Target, a phosphoenolpyruvate--glycerone phosphotransferase from Bacillales: MAGNQVAILLISHVETLAEGARELLQQANPEVGVYACGGLDGGEIGTSVDRIEAIVKEIDPEDAILIFYDIGSAKMNAEMVQEMYEGRNIAICNAPLIEGGYVATVTAGLGTSSLAKVKREAEEGYSKEG

Starting design, a 70-residue minibinder: QERRRLERRFHRDFLRAAIAVLDDARRRGFTIAQRREALEEAVRRLAAQFPGISEREVAYYLRLAKQYAV

The predicted pose of the binder on its target:
């Protein structure tokens, strides 16, 4: 059972934005792992590789991870985490955080959806790279 | 094959350099414009260490520097 799921990781420069998005997306399916990472120490706006890594370590090592980001350096930091975890099934989704994340959460909850399928469904119609 | 390995190495080194630059910029209270300038300088320094990197590739990473300053 564990290890066949796709966890959804939401990265934002603003801590409360990431957590609010997490709360919203979690409504799509309470059994899908939805995680939030955002902000810096003291409530400062930004993203941190160390903070993202801390969340990745909390996610079941058997689960795949699909990362959504807001803008700018959040993507850079997600890429660095992906590089650091070679061999871990991690992908970065280029769809918008909310709309794409919601689709991904629904798709991840449909049983045995692969990471590639979840990412593709989220990006369909919303591709940032068109 | 050699071209793709060069590109991967450059990208990885860019990510590491950019993260370090942005960490330092944050500690020093840089504005977004100052962060962008610092990242662009890092791209130029890194390109000098990779004589096989083309002008097109450098231009691409300068655009990423503008993006990642946010």
């Amino acid at each position: 059972m564990a290890g066949n799921q796709v966890a959804i990781l939401l990265i934002s420069h603003v801590e409360t934005l990431a957590e609010g998005a997490r709360e919203l997306l979690q409504q799509a399916n309470p059994e899908v792992g939805v995680y939030a990472c955002g902000g810096l120490d003291g409530g400062e706006i930004g993203t941190s590789v160390d903070r993202i890594e801390a969340i990745v370590k909390e996610i079941d090592p058997e689960d795949a991870i699909l990362i959504f980001y807001d803008i700018g350096s959040a993507k850079m930091n997600a890429e660095m985490v992906q590089e650091m975890y070679e061999g871990r099934n991690i992908a970065i989704c280029n769809a918008p955080l909310i709309e794409g994340g919601y689709v991904a959460t629904v798709t991840a909850g449909l049983g045995t959806s692969s990471l590639a399928k979840v990412k593709r469904e989220a990006e369909e119609g919303y591709s940032k790279e068109g | 094959q050699e071209r793709r390995r060069l590109e991967r190495r450059f990208h990885r080194d860019f990510l590491r350099a950019a993260i370090a630059v942005l960490d330092d910029a944050r500690r020093r209270g840089f504005t977004i414009a100052q962060r962008r300038e610092a990242l662009e300088e890092a791209v130029r320094r890194l390109a000098a260490q990779f004589p096989g990197i083309s002008e097109r590739e450098v231009a691409y990473y300068l655009r990423l520097a503008k993006q990642y300053a946010v």

The site centred on a target helix carrying two hydrophobic methionines, M76 and M80, beside the acidic E79 and E83. From the binder's first helix, H11 and L15 met target E79, R12 paired with target E83, I19 and L22 covered the methionine patch, and R26 reached target L40. At the binder's far end, Y68 sat against target M76 and E79, and V70 met the target's loop residues H13 and I71.

All structures and outcomes here come from computed predictions of the interface, not from measurements of affinity.

## Design 1: H11R + A18G

In the binder's first helix, H11 hydrogen-bonded to target E79, while A18 only grazed target M76. The modelled interface improved with these mutations, making this the running best.

R11 formed a salt bridge with target E83 and a hydrogen bond with target Q82. Elsewhere, binder R8, F14 and Q67 gained contacts, while binder L22 and V70 gave some up. A long, positive side chain plausibly suits this acidic stretch, although its effect cannot be separated from the glycine's.

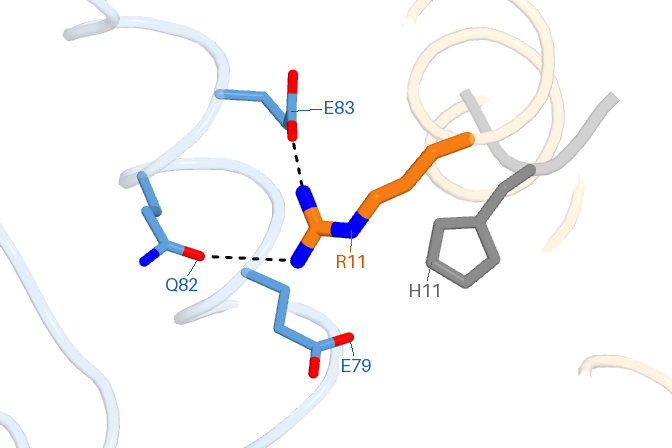
H11R, with the old side chain in gray, the new one in orange, and target E79, Q82 and E83 in blue. In every panel, a dashed line is a polar contact in that particular model; a bond that most other predictions lack is treated as absent in the text.

## Design 2: R12G + Y68L

Binder R12 now only brushed target E83, but Y68, in the third helix, lay against target K75, M76 and E79 and hydrogen-bonded to E79. Replacing both was predicted to be severely damaging.

The model could no longer place the binder with confidence. Leucine lacks tyrosine's broad ring and hydroxyl, and glycine tends to destabilize helices, so either mutation could have contributed.

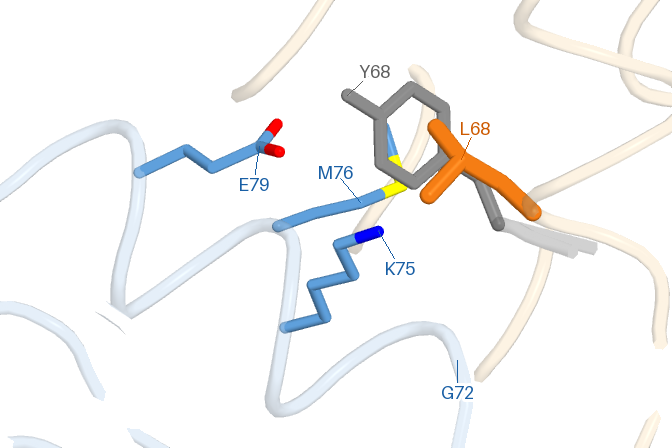
Y68L beside target G72, K75, M76 and E79.

## Design 3: I19V + L22N

Midway along the binder's first helix, I19 rested on target M76 and M80, and L22 lightly touched target S73 and M76. By the model, the variant was more likely to bind, and both mutations were carried forward.

V19 settled against target V49 and M80, and N22 against target M76. Binder R16 also reached target M80, and binder V70 regained a backbone hydrogen bond to target H13, though binder R8, F14 and L15 lost contacts. The smaller valine may have let the helix seat differently, but asparagine could share the credit.

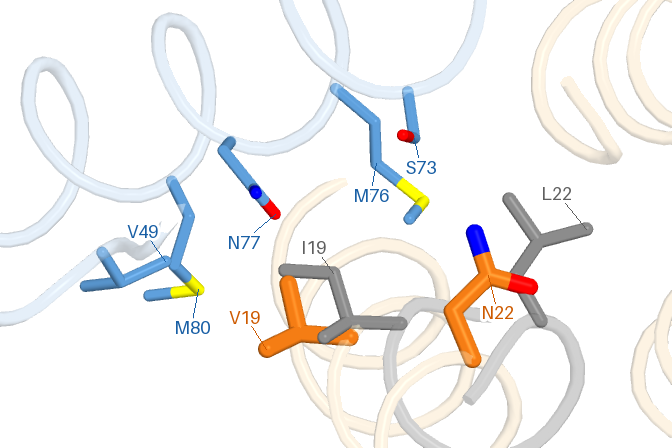
I19V and L22N with target V49, S73, M76, N77 and M80.

## Design 4: R11N + V19Y

In the running best, R11 made salt bridges with target E79 and E83 and a hydrogen bond with target Q82, while V19 nestled against target V49 and M80. The modelled interface deteriorated sharply when they were replaced.

No reliable binding arrangement emerged. Asparagine has neither arginine's charge nor its reach, and tyrosine may be too bulky for the space valine occupied.

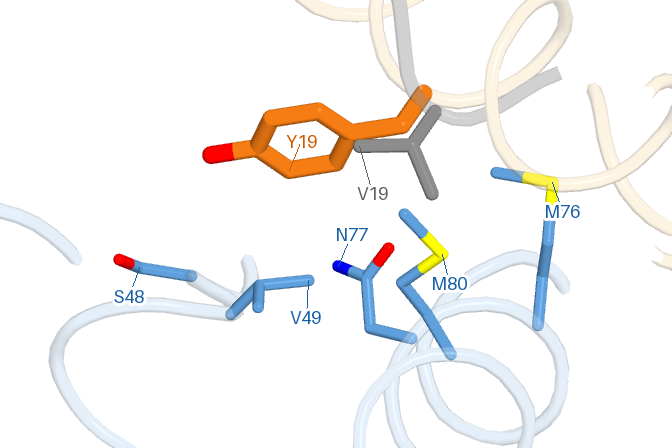
V19Y among target S48, V49, M76, N77 and M80.

## Design 5: V19S + V70F

Binder V19 contacted target V49 and M80. The binder's last residue, V70, leaned on target I71 and made the backbone hydrogen bond to target H13. This pair of mutations left the design far less likely to bind, by the model.

The binder's position became uncertain. Small, polar serine would cover the hydrophobic patch poorly, while phenylalanine might crowd the loops around the chain's end.

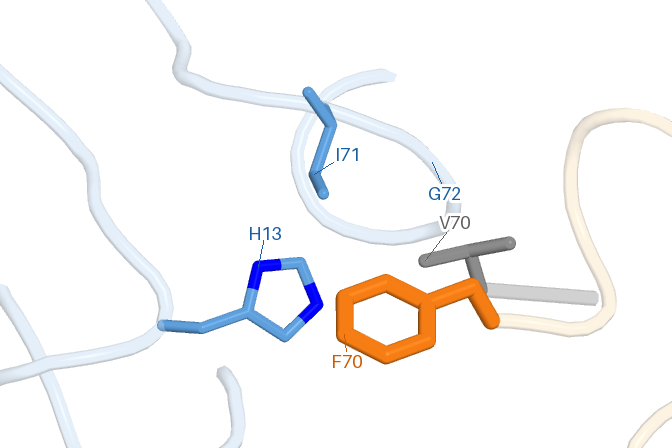
V70F near target H13, I71 and G72.

## Design 6: R11G + Y68F

Binder R11 engaged target E79, Q82 and E83, and binder Y68 lay on target K75 and M76 while hydrogen-bonding to E79. The computed effect was heavily damaging.

There was no dependable complex to inspect. Phenylalanine keeps the ring but lacks the hydroxyl, and glycine has no side chain, so the pair probably stripped target E79 of its polar partners. Whether phenylalanine alone would be tolerated remained open.

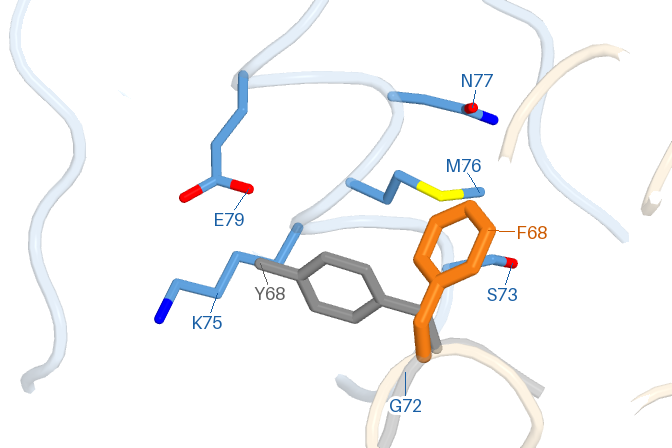
Y68F, laid onto the earlier design's pose, with target S73, K75, M76 and E79.

## Design 7: R11N + V19W

These mutations replaced the binder's arginine facing target E79 and E83 and its valine facing target V49 and M80. Predicted binding became much less likely.

The model found no convincing way to seat the binder. Tryptophan is larger still than the tyrosine of design 4, so crowding, lost charge pairing or both could be responsible.

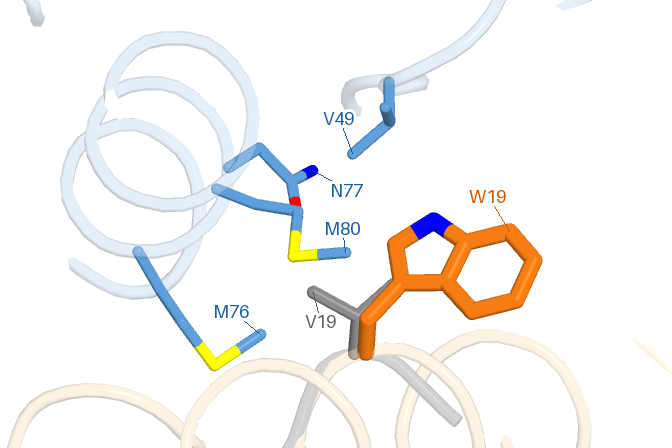
V19W with target V49, M76, N77 and M80.

## Design 8: R16Y + V19Y

Binder R16 and V19, a helical turn apart, both touched target M80, with V19 also meeting target V49. Tyrosines at both positions were predicted to be strongly damaging.

Y16 still contacted target M80, but Y19 kept only target V49. Binder R11 lost its salt bridge to target E79, and binder V70 its hydrogen bond to target H13. Losses so far apart suggest that the rings nudged the whole binder out of position.

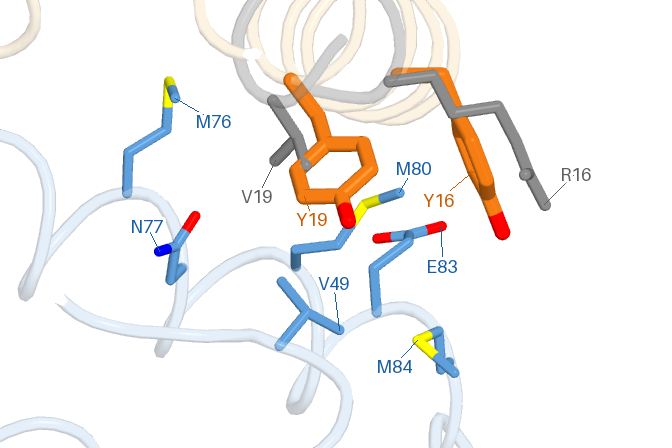
R16Y and V19Y with target V49, M76, M80, E83 and M84.

## Design 9: Q67T + Y68T

In the binder's third helix, Q67 skimmed target G72 and S73, while Y68 engaged target K75, M76 and E79. With threonine in both places, the modelled interface deteriorated greatly.

T67 made no lasting contact, and T68 retained only target M76. Binder F14 picked up that methionine as binder N22 lost it, and the bond from binder V70 to target H13 disappeared. Threonine is probably too short to stand in for tyrosine, and its branching near the backbone is also unfavorable in helices.

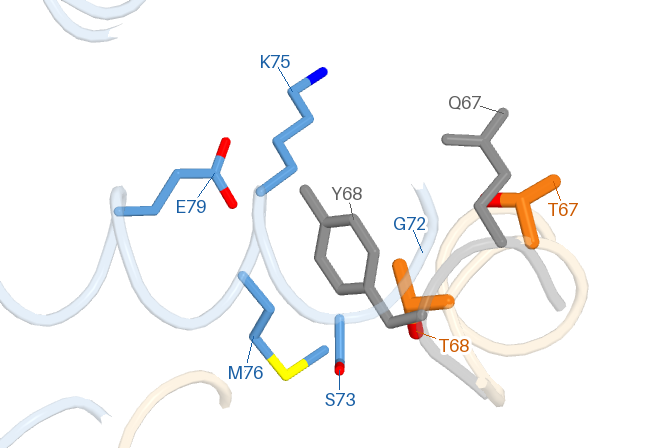
Q67T and Y68T beside target G72, S73, K75, M76 and E79.

## Design 10: V19L + V70H

Binder V19 sat against target V49 and M80, and binder V70 against target I71 and H13. The model judged the variant far less likely to bind.

It offered no trustworthy placement. Leucine is hydrophobic but branches farther from the backbone than valine or isoleucine, so shape may matter at position 19. Alternatively, the larger, more polar histidine may have unsettled the binder's end.

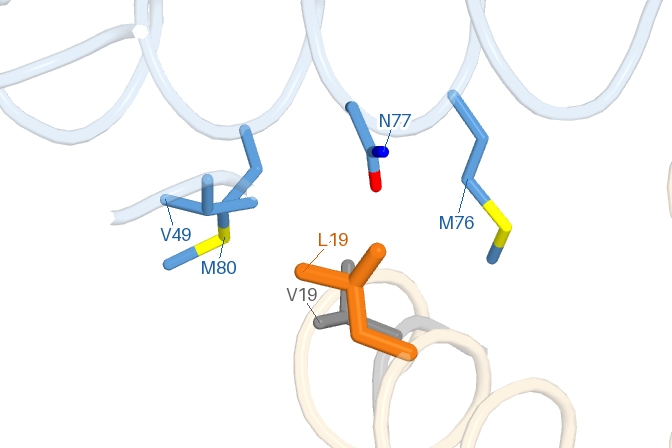
V19L among target V49, M76, N77 and M80.

## Design 11: R11K + Q67E

Binder R11 bonded with target E79, Q82 and E83, whereas binder Q67 made only glancing contact with target G72 and S73. The mutations were predicted to be tolerated, with about no net change, and were not carried forward.

K11 merely brushed target E79, and E67 skimmed target G72, S73 and K75. Arginine's salt bridges were therefore dispensable in this pairing. Lysine's positive charge may have sufficed near the acidic patch, or the glutamate may have offset a loss.

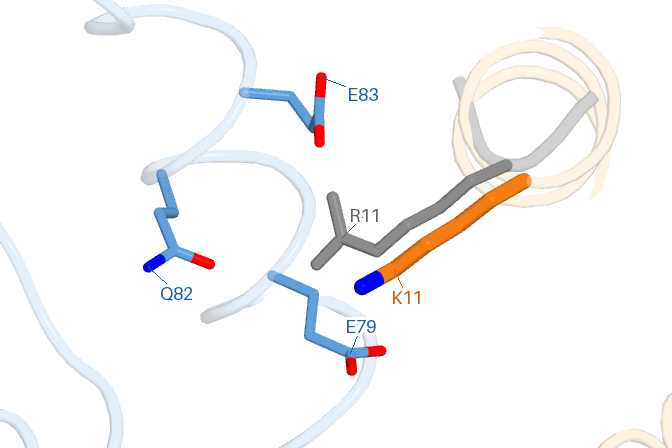
R11K facing target E79, Q82 and E83.

## Design 12: R11Q + Y68V

Binder R11 and Y68 both bonded to target E79, with the tyrosine also covering target K75 and M76. Exchanging them was predicted to do major damage.

The complex could not be modelled with confidence. Glutamine can hydrogen-bond but is uncharged, and valine offers neither tyrosine's reach nor its hydroxyl, which likely left this part of the site poorly matched.

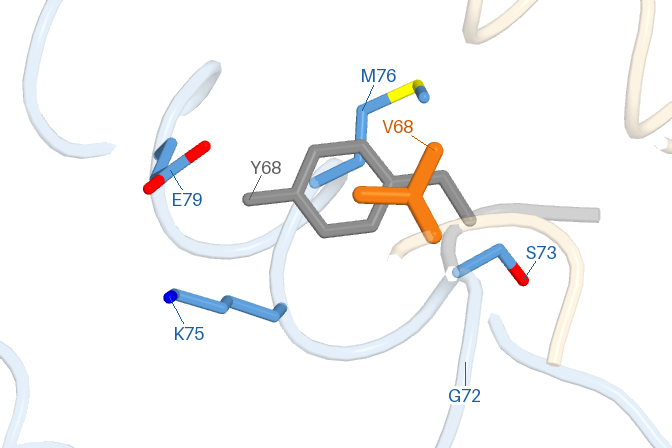
Y68V with target G72, S73, K75, M76 and E79.

## Design 13: R8K + Q67V

Binder R8 had no persistent target contact in the running best, and binder Q67 only grazed target G72 and S73. The design was less likely to bind, by the model, and was set aside.

K8 and V67 showed the same contact pattern as before, so the contacts do not explain the decline. Valine's weak preference for helices is one possibility.

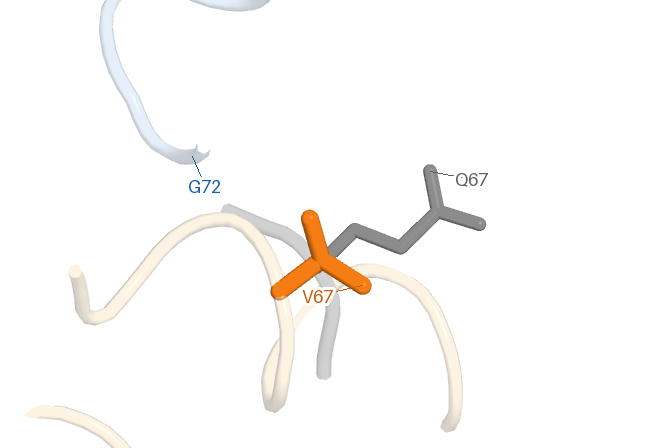
Q67V next to target G72.

## Design 14: R11E + Y68T

Binder R11 paired with target E79 and E83, and binder Y68 spanned target K75, M76 and E79. A steep deterioration of the modelled interface followed their replacement.

No well-defined placement survived. Glutamate at position 11 would probably be repelled by the target's acids, and threonine at 68 had already failed to reproduce tyrosine's contacts in design 9.

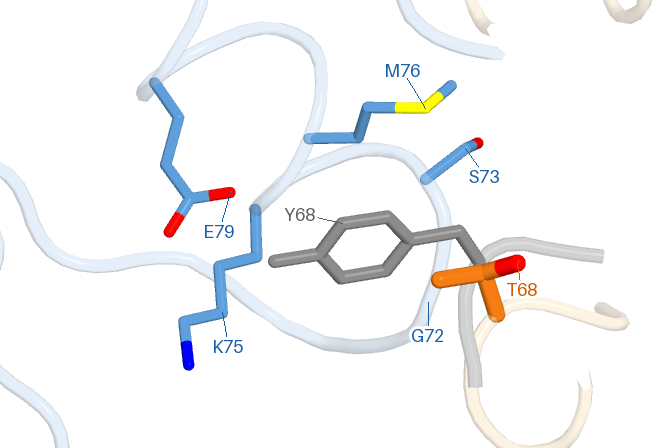
Y68T, laid onto the earlier design's pose, with target S73, K75, M76 and E79.

## Design 15: R26N + Q67E

Late in the binder's first helix, R26 lay against target L40, while binder Q67 sat loosely by target G72 and S73. This combination was predicted to be advantageous and became the running best.

N26 kept the contact with target L40 and hydrogen-bonded to the backbone of target T47, as binder N22 now did too. E67 formed a salt bridge with target K75. Asparagine's short amide plausibly suits an exposed loop backbone. Q67E had made no such bridge in design 11, so its contribution may depend on the surrounding sequence.

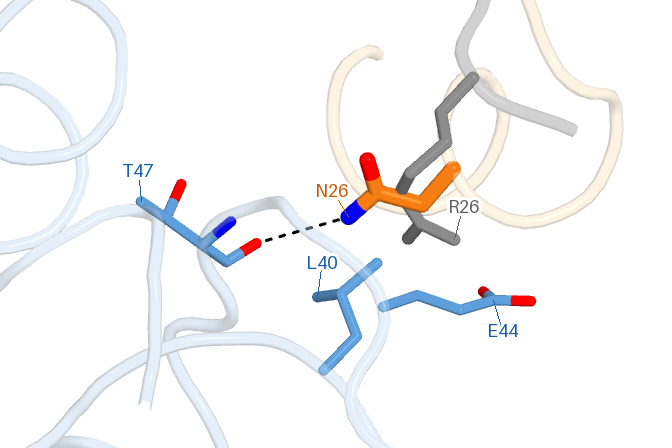
R26N with target L40, E44 and T47.

## Design 16: L39A + S54T

Neither L39, in the binder's second helix, nor S54, in the following loop, had a stable contact with the target. The modelled interface improved, and both mutations were kept.

A39 and T54 made no stable contact either, but binder Y68 gained a backbone-to-backbone hydrogen bond with target S73 and packed against target E79. A subtle adjustment of the binder's fold could be responsible, though the contacts give no direct explanation.

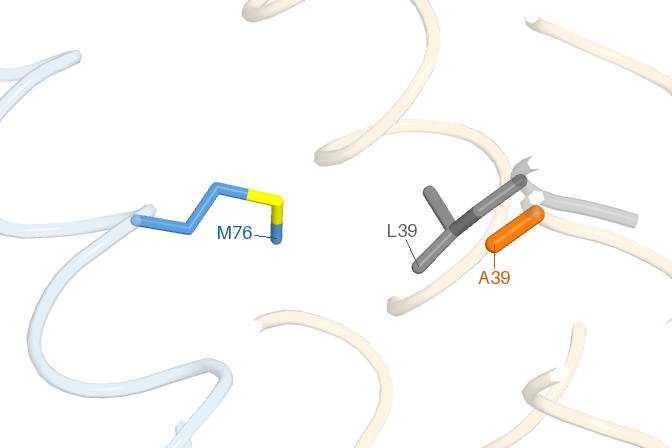
L39A, shown with target M76.

## What this target wants

Design 16 was the overall best and, by the model, far more likely to bind than the start, with a confidently predicted interface. It carried H11R + A18G + I19V + L22N + R26N + L39A + S54T + Q67E.

Final sequence: QERRRLERRFRRDFLRAGVAVNDDANRRGFTIAQRREAAEEAVRRLAAQFPGITEREVAYYLRLAKEYAV

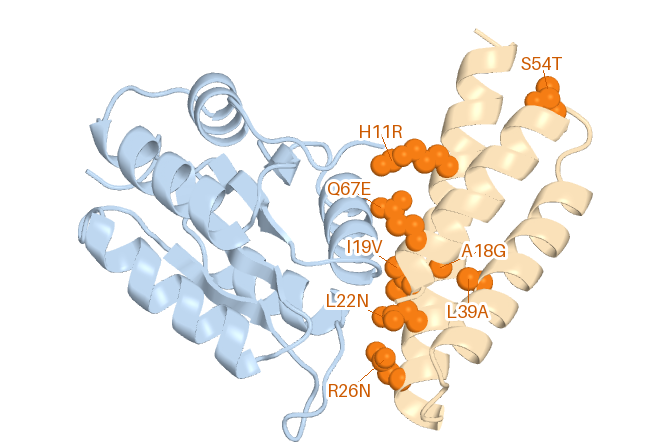
The final complex, with the target in pale blue, the binder in pale orange, and side chains that differ from the start as orange spheres.

The predictions favor a compact hydrophobic centre, with binder V19 against target V49 and M80, supported by binder L15 and R16. They also favor tyrosine at binder position 68, covering target K75 and M76 while hydrogen-bonding to E79, and valine at 70, touching target I71 with its backbone bonded to target H13 and S73.

Around that centre, the favored side chains are polar: a positive residue at binder position 11 facing target E79 and E83, asparagines at 22 and 26 for the backbone of target T47, and possibly glutamate at 67 for target K75.

The predictions argue against aromatics, leucine or serine at binder position 19, replacing Y68, rings at 70, and removing or reversing the charge at 11. Because every mutation came paired with another, these preferences are patterns across designs rather than isolated effects.